# Recognising the amino-terminal helix of a helix-turn-helix regulator

A protein surface that mixes aliphatic side chains, positive charges and an exposed helix end asks a partner to exclude water from some groups while replacing it around others. Such was the site on this target, a helix-turn-helix transcriptional regulator from Streptomycetaceae.

Target sequence: MIDVTKKHVLRLAQVRAALVSGEARQLRVAAHLSVSEVASECGVDQSTIWRWENGVRTPRGKTALIYGEIIQSLRKQAAPAAKRESA

Starting minibinder, 93 residues: SAEEENERLIAEVLPLFPVLMEYDNVDDPEDAGFGVELYETFIREIDAAIATGKYSRRRLEAIKRAAKRHLPRVKKLHRRKVAEKAAAKKKKQ

Predicted starting complex, target first:
């Protein structure tokens, strides 16, 4: 009934949680990706990624959803290594 | 039962509205545009829920009316932020 709205809201919450926990930054660094490279993929200025990672701004909009897809992809690639590194 | 489904739907709907309201005052034109899309989608999905006849029409119409009050504000905000971004781009000219 309200599935599209729920999907978008849930995806935003997941992105925000990964940023707050530090997981998003850890995944980016572990993949050897710069802030600029991630920003280019999302279609945002690199200052936007920097602000998200440092808690200066809350991710919103379509670009936040695109960023969430990148983070999810990195999470899948790094799953065995990511669990050990964070301990 | 219809009452159980109505309670479940309302519980799913109520938490979404504050998240939509985050877009009522955003700085980025792309975020404002996404806010318009979210409100429009939400209203369409509420209308679809009303059309099923399974849920409290009164409660869903109240939620729809609230969303319809916010949508024009976000559309105006979106137009304003697009204009501000365009003006900032021309400052070098």

All structures and binding outcomes described here were computed, and none was measured. Each candidate was made from the working design, the best found up to that point, and compared with it.

## K92N

Against the target, K92N made for an essentially unchanged binder in the prediction. Neither lysine nor asparagine made lasting target contact from this position late in helix 3. Binder Leu9 newly touched target Met1, without evident benefit, and the change was not kept.

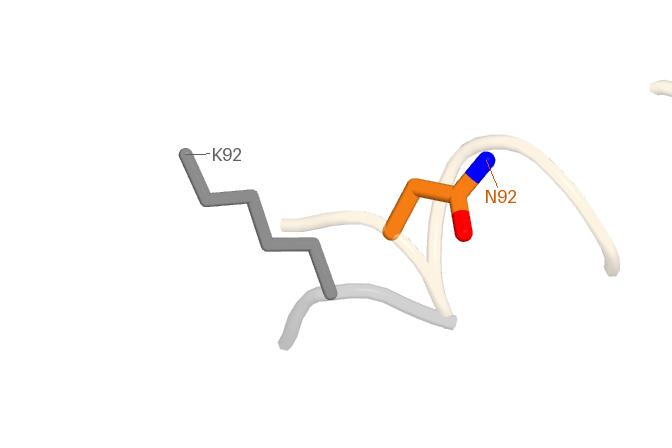
K92N, with the old binder laid onto the new pose, the old side chain gray and the new orange; target residues, blue in close-ups, are too distant to appear. Each close-up shows one of several predicted models, with close polar atoms joined by dashes; a bond that most other predictions lack is treated as absent in the text.

## E22D

With E22D, binding was expected to decrease. Glu22, on binder helix 1, had formed a salt bridge with target Arg16. Aspartate keeps the charge but is a methylene shorter, so reach may have mattered, although the candidate could not be placed reliably on the target.

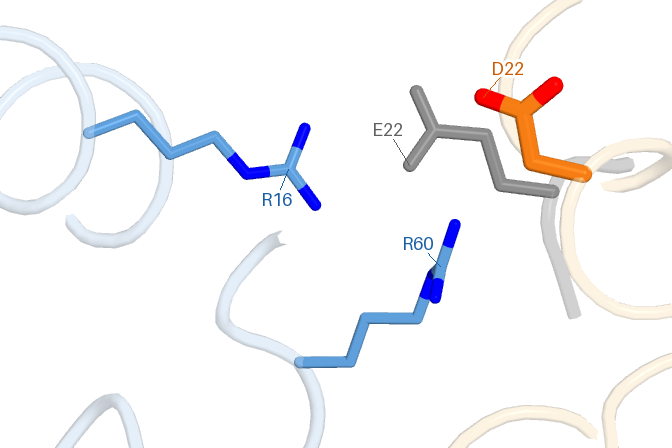
E22D laid onto the earlier design's pose, beside target Arg16 and Arg60.

## E12M, T41I and E45D

Together, E12M, T41I and E45D made a far looser binder, as modelled. Binder Glu12 had paired with target Lys6, while on helix 2, Thr41 had touched target Val4 and Glu45 had hydrogen-bonded to the start of the target's first helix. No dependable complex emerged, and this candidate alone could not apportion the loss.

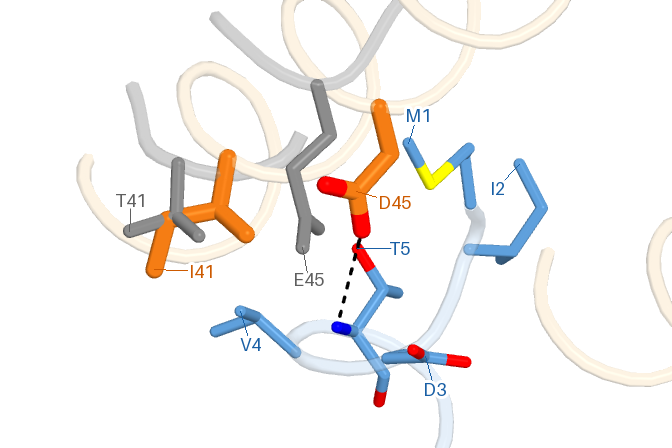
E45D and T41I beside target residues Met1 to Thr5.

## E45D

As for E45D alone, the binder ended up with worse predicted binding. Glu45 had rested against target Ile2 and Val4, hydrogen-bonding to the backbone of Asp3, Val4 and Thr5 and to the Thr5 side chain. A carboxylate suits the first turn of a helix, where backbone NH groups lack their usual partners.

Aspartate lost the Asp3 bond and the Val4 packing, suggesting that it was too short to cap the helix fully. A new bond from the backbone of binder Phe42 to target Thr5 did not compensate.

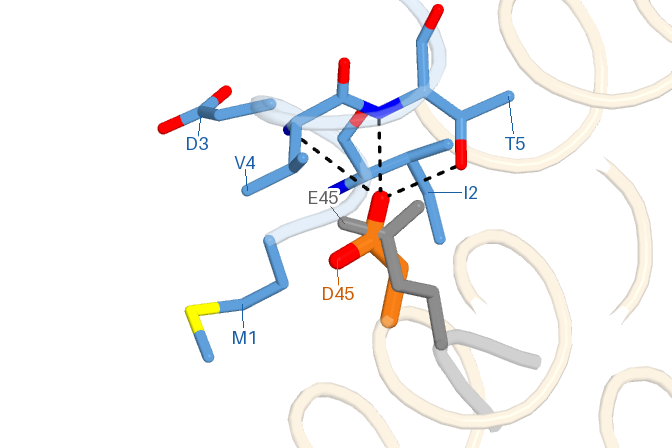
E45D with target Met1, Ile2, Asp3, Val4 and Thr5.

## F34L

Predicted affinity with F34L was compromised. Phe34, on binder helix 2, had lain against target Gly61, Lys62 and Leu65. Leucine no longer reached Leu65 and probably filled the space less well. Binder Glu37 also lost its salt bridge with target Lys62, though binder Tyr23 gained packing and a hydrogen bond at the Gly61 backbone.

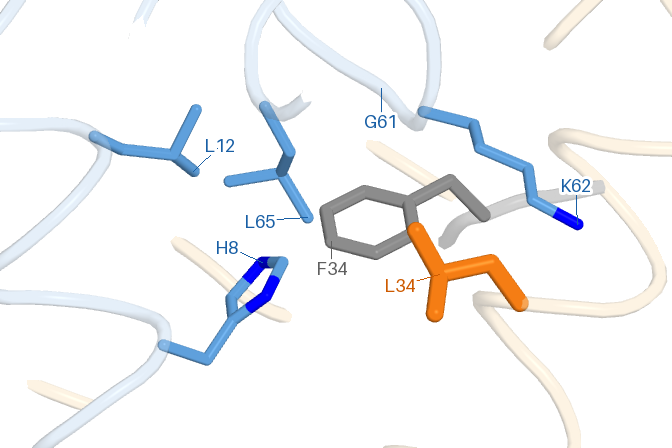
F34L among target His8, Leu12, Gly61, Lys62 and Leu65.

## F34N, E37D and E45D

F34N, E37D and E45D made for a far worse binder in the calculation. They replaced the aromatic ring with a small amide and shortened the acids that had met target Lys62 and the helix end. The binding geometry was uncertain, but the loss exceeded that of E45D alone, implicating at least one of the other changes.

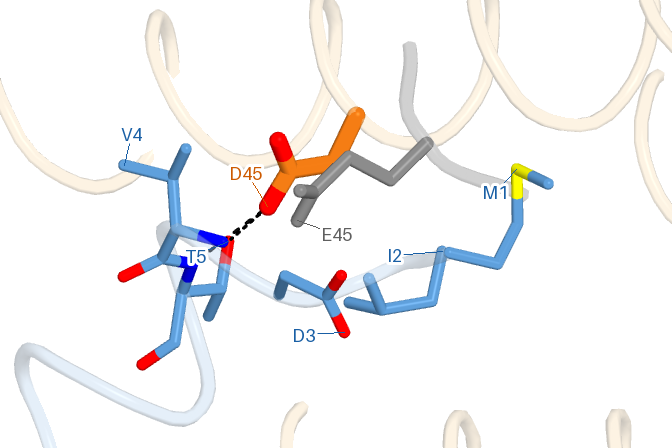
The E45D change of this candidate, near target Met1 to Thr5.

## E12G

After E12G, binding was expected to stay about level with the working design. Glycine gave up the salt bridge to target Lys6 and only grazed that residue. The ion pair apparently contributed little, as is common when water competes for both charges. The working design retained Glu12.

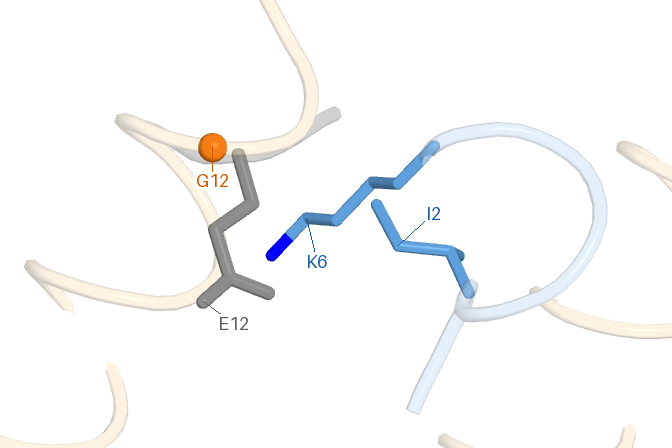
E12G beside target Ile2 and Lys6.

## E12V, V19Y and E45W

Combining E12V, V19Y and E45W was predicted to loosen binding greatly. The changes removed the acid facing target Lys6, enlarged the helix 1 residue touching target Val9, and replaced the capping carboxylate with an indole. Loss of the cap was a plausible cause, but the changes were not separated and no trustworthy arrangement was found.

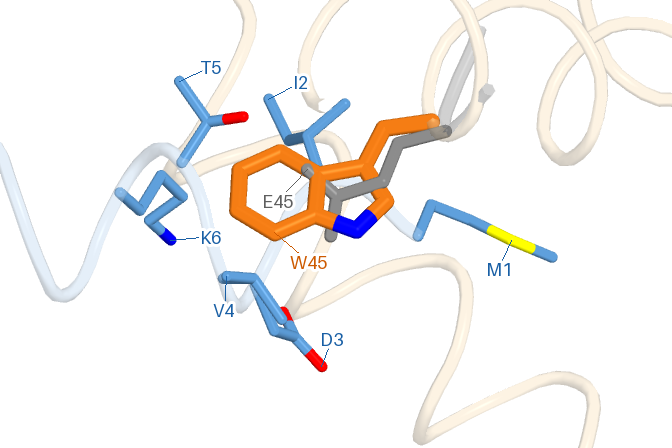
E45W laid onto the earlier design's pose, with target Met1 to Lys6.

## E45R

With E45R, the binder ended up binding far worse in the model. Its position on the target was unresolved. Arginine is a positively charged hydrogen-bond donor, presumably a poor substitute where glutamate had accepted bonds at the positive end of a helix dipole.

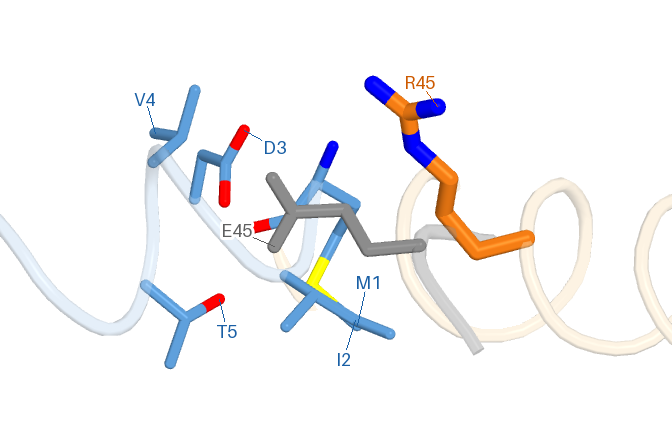
E45R near target residues Met1 to Thr5.

## P15A, V19F and A51R

Computed affinity improved with P15A, V19F and A51R, and all three entered the working design. Binder Phe19 lay against target Val9, as valine had, while positions 15 and 51 made no persistent target contact before or after. The ring may have buried more nonpolar surface, and replacing proline may have steadied helix 1, but no single change could be credited.

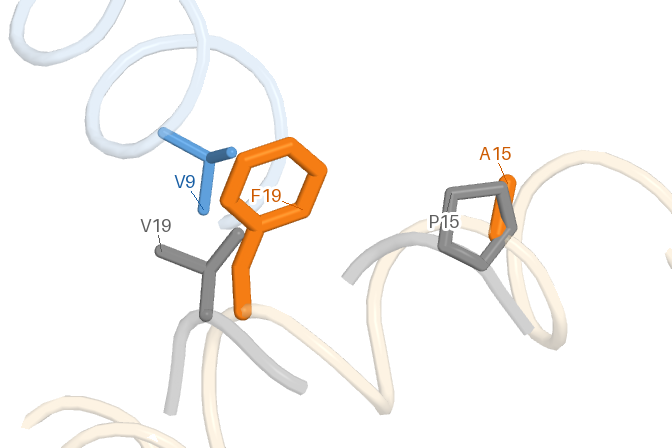
V19F and P15A with target Val9.

## E22Y

Against the target, E22Y made for a much poorer predicted binder. The salt bridge to target Arg16 disappeared, and tyrosine leaned on target Arg60 instead. Aromatic packing seemed unable to replace a negative charge beside these arginines.

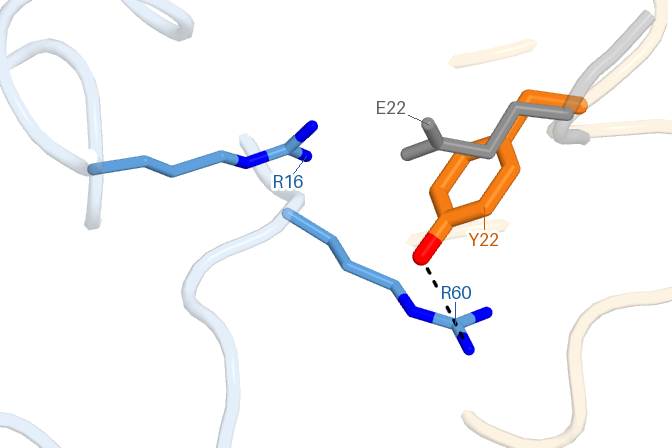
E22Y with target Arg16 and Arg60.

## Y23E

Once Y23E was introduced, binding was expected to fall sharply. Tyr23, on binder helix 1, had packed against target Arg60 and hydrogen-bonded to its backbone. The candidate had no well-defined placement, but the result suggested that the ring and its hydrogen bond were worth more here than a complementary charge.

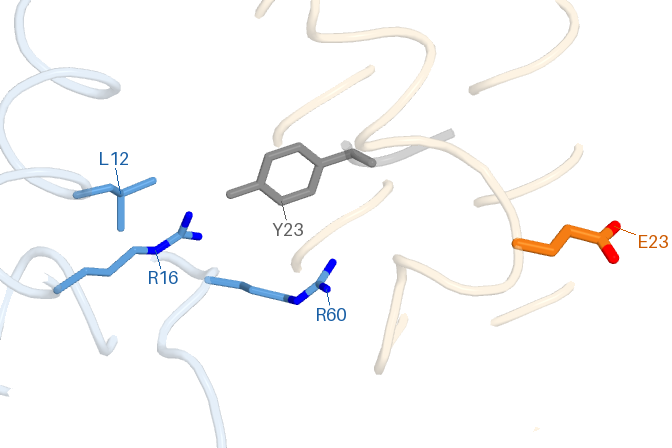
Y23E laid onto the earlier design's pose, near target Leu12, Arg16 and Arg60.

## E45H

E45H gave a far looser binder by prediction. No reliable complex showed what histidine touched. Its mostly neutral ring probably could not reproduce the hydrogen bonds that glutamate had spread across target Asp3, Val4 and Thr5.

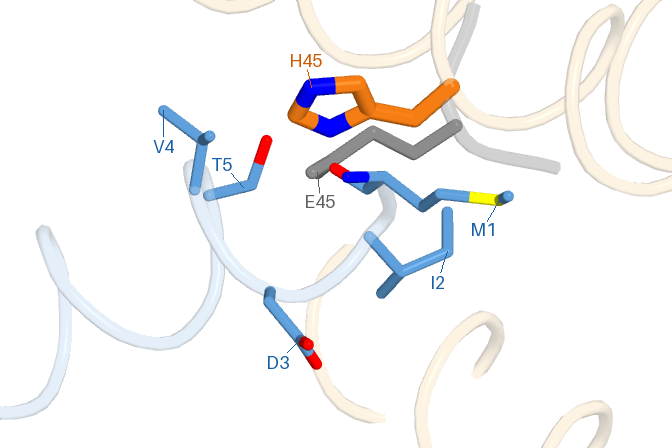
E45H alongside target Met1 to Thr5.

## E22D, T41E and R73Y

As for E22D, T41E and R73Y, modelled binding ended up worse. Binder Asp22 paired with target Arg60 in place of Arg16, Glu41 touched target Val4 as threonine had, and position 73 on helix 3 remained without stable contact. Losing the Arg16 bridge fitted the earlier E22D result, although the other changes might have contributed.

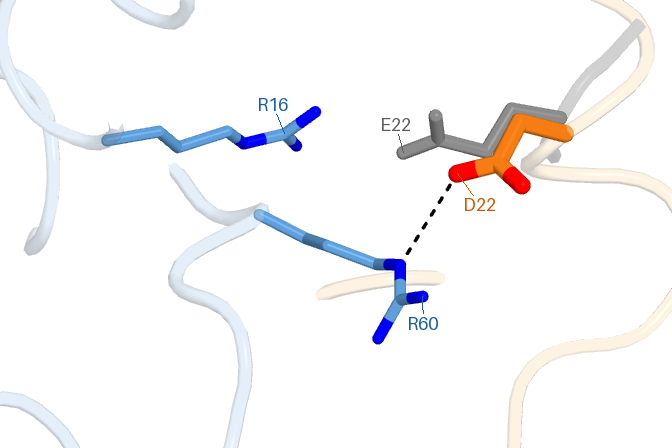
The E22D change with target Arg16 and Arg60.

## P18K

Predicted affinity with P18K was greatly improved, and this candidate became the working design. Neither proline nor lysine held a target contact, but other helix 1 residues gained some: Glu12 packed against target Lys6, Phe19 reached target Arg16, and Glu22 added a salt bridge to target Arg60.

Proline lacks a backbone NH and tends to distort helices. Its removal may therefore have let helix 1 present these side chains more favourably.

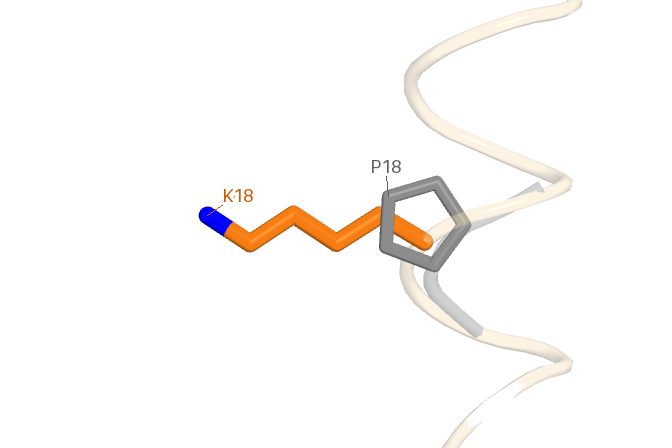
P18K, with no target residue near enough to be drawn.

## V13T, E37Q and L38A

V13T, E37Q and L38A made for a far worse binder, as computed. Each position lost its partner: Val13 had touched target Ile2, Glu37 had paired with target Lys62, and Leu38 had met target His8. Binder Asp31 also lost its bond to the target Gly61 backbone, and binder Tyr55 left target Met1. Such scattered losses suggested a shift of the whole binder, attributable to no single change.

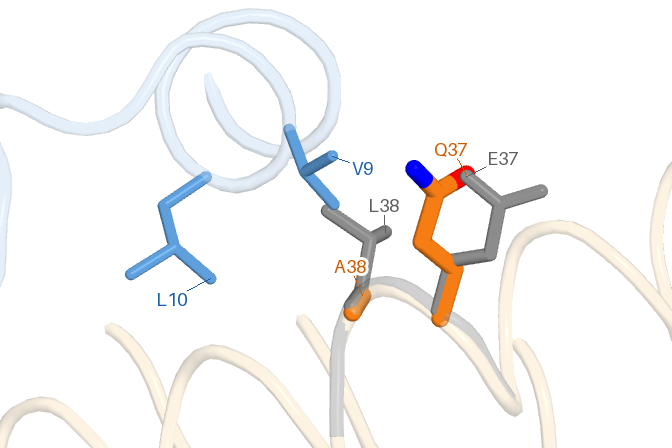
L38A and E37Q, with the old binder laid onto the new pose, near target Val9 and Leu10.

## F34W

With F34W, binding was expected to decrease greatly. Tryptophan kept the contacts of phenylalanine with target His8, Gly61, Lys62 and Leu65, and added a hydrogen bond to the target Arg60 backbone. The contacts did not explain the loss; strain from the larger ring was one possibility.

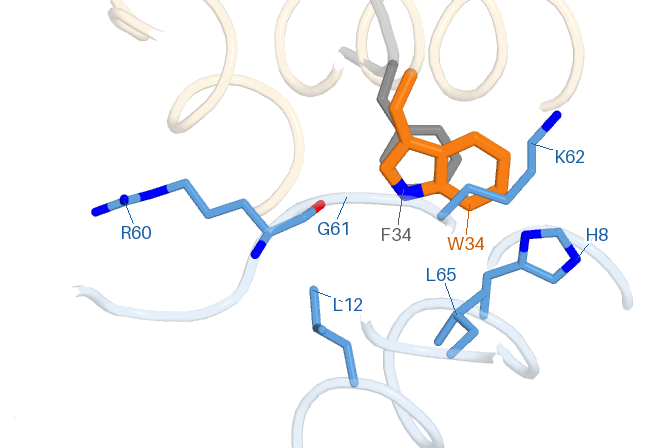
F34W among target His8, Leu12, Arg60, Gly61, Lys62 and Leu65.

## The design with P15A, P18K, V19F and A51R

The best design carried P15A, P18K, V19F and A51R. It was predicted to bind far better than the starting minibinder, through a confidently modelled interface.

Final sequence: SAEEENERLIAEVLALFKFLMEYDNVDDPEDAGFGVELYETFIREIDAAIRTGKYSRRRLEAIKRAAKRHLPRVKKLHRRKVAEKAAAKKKKQ

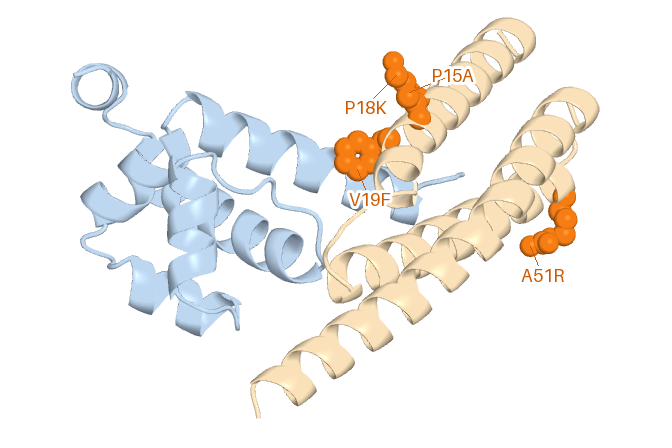
The whole final complex, with the target pale blue, the binder pale orange and side chains that differ from the start as orange spheres.

## What the predictions favoured

On binder helix 2, the predictions favoured glutamate at position 45 to cap the target's first helix, and phenylalanine at 34, where both leucine and tryptophan fared worse. On helix 1, they favoured a full-length acid at 22 for target Arg16 and Arg60, and tyrosine at 23 against Arg60. Binder Leu16 and Phe19 supplied nonpolar packing along the target helix, and Val13, Glu37 and Leu38 were best preserved as a group, whereas the Glu12 salt bridge appeared dispensable.

The changes to avoid were shortening or replacing the acids at 22 and 45, resizing the side chain at 34, and exchanging Tyr23 for an acid. Both predicted gains came in candidates that kept these anchors and removed a proline from helix 1, suggesting that the target was best met by a regular helix behind the contacting side chains.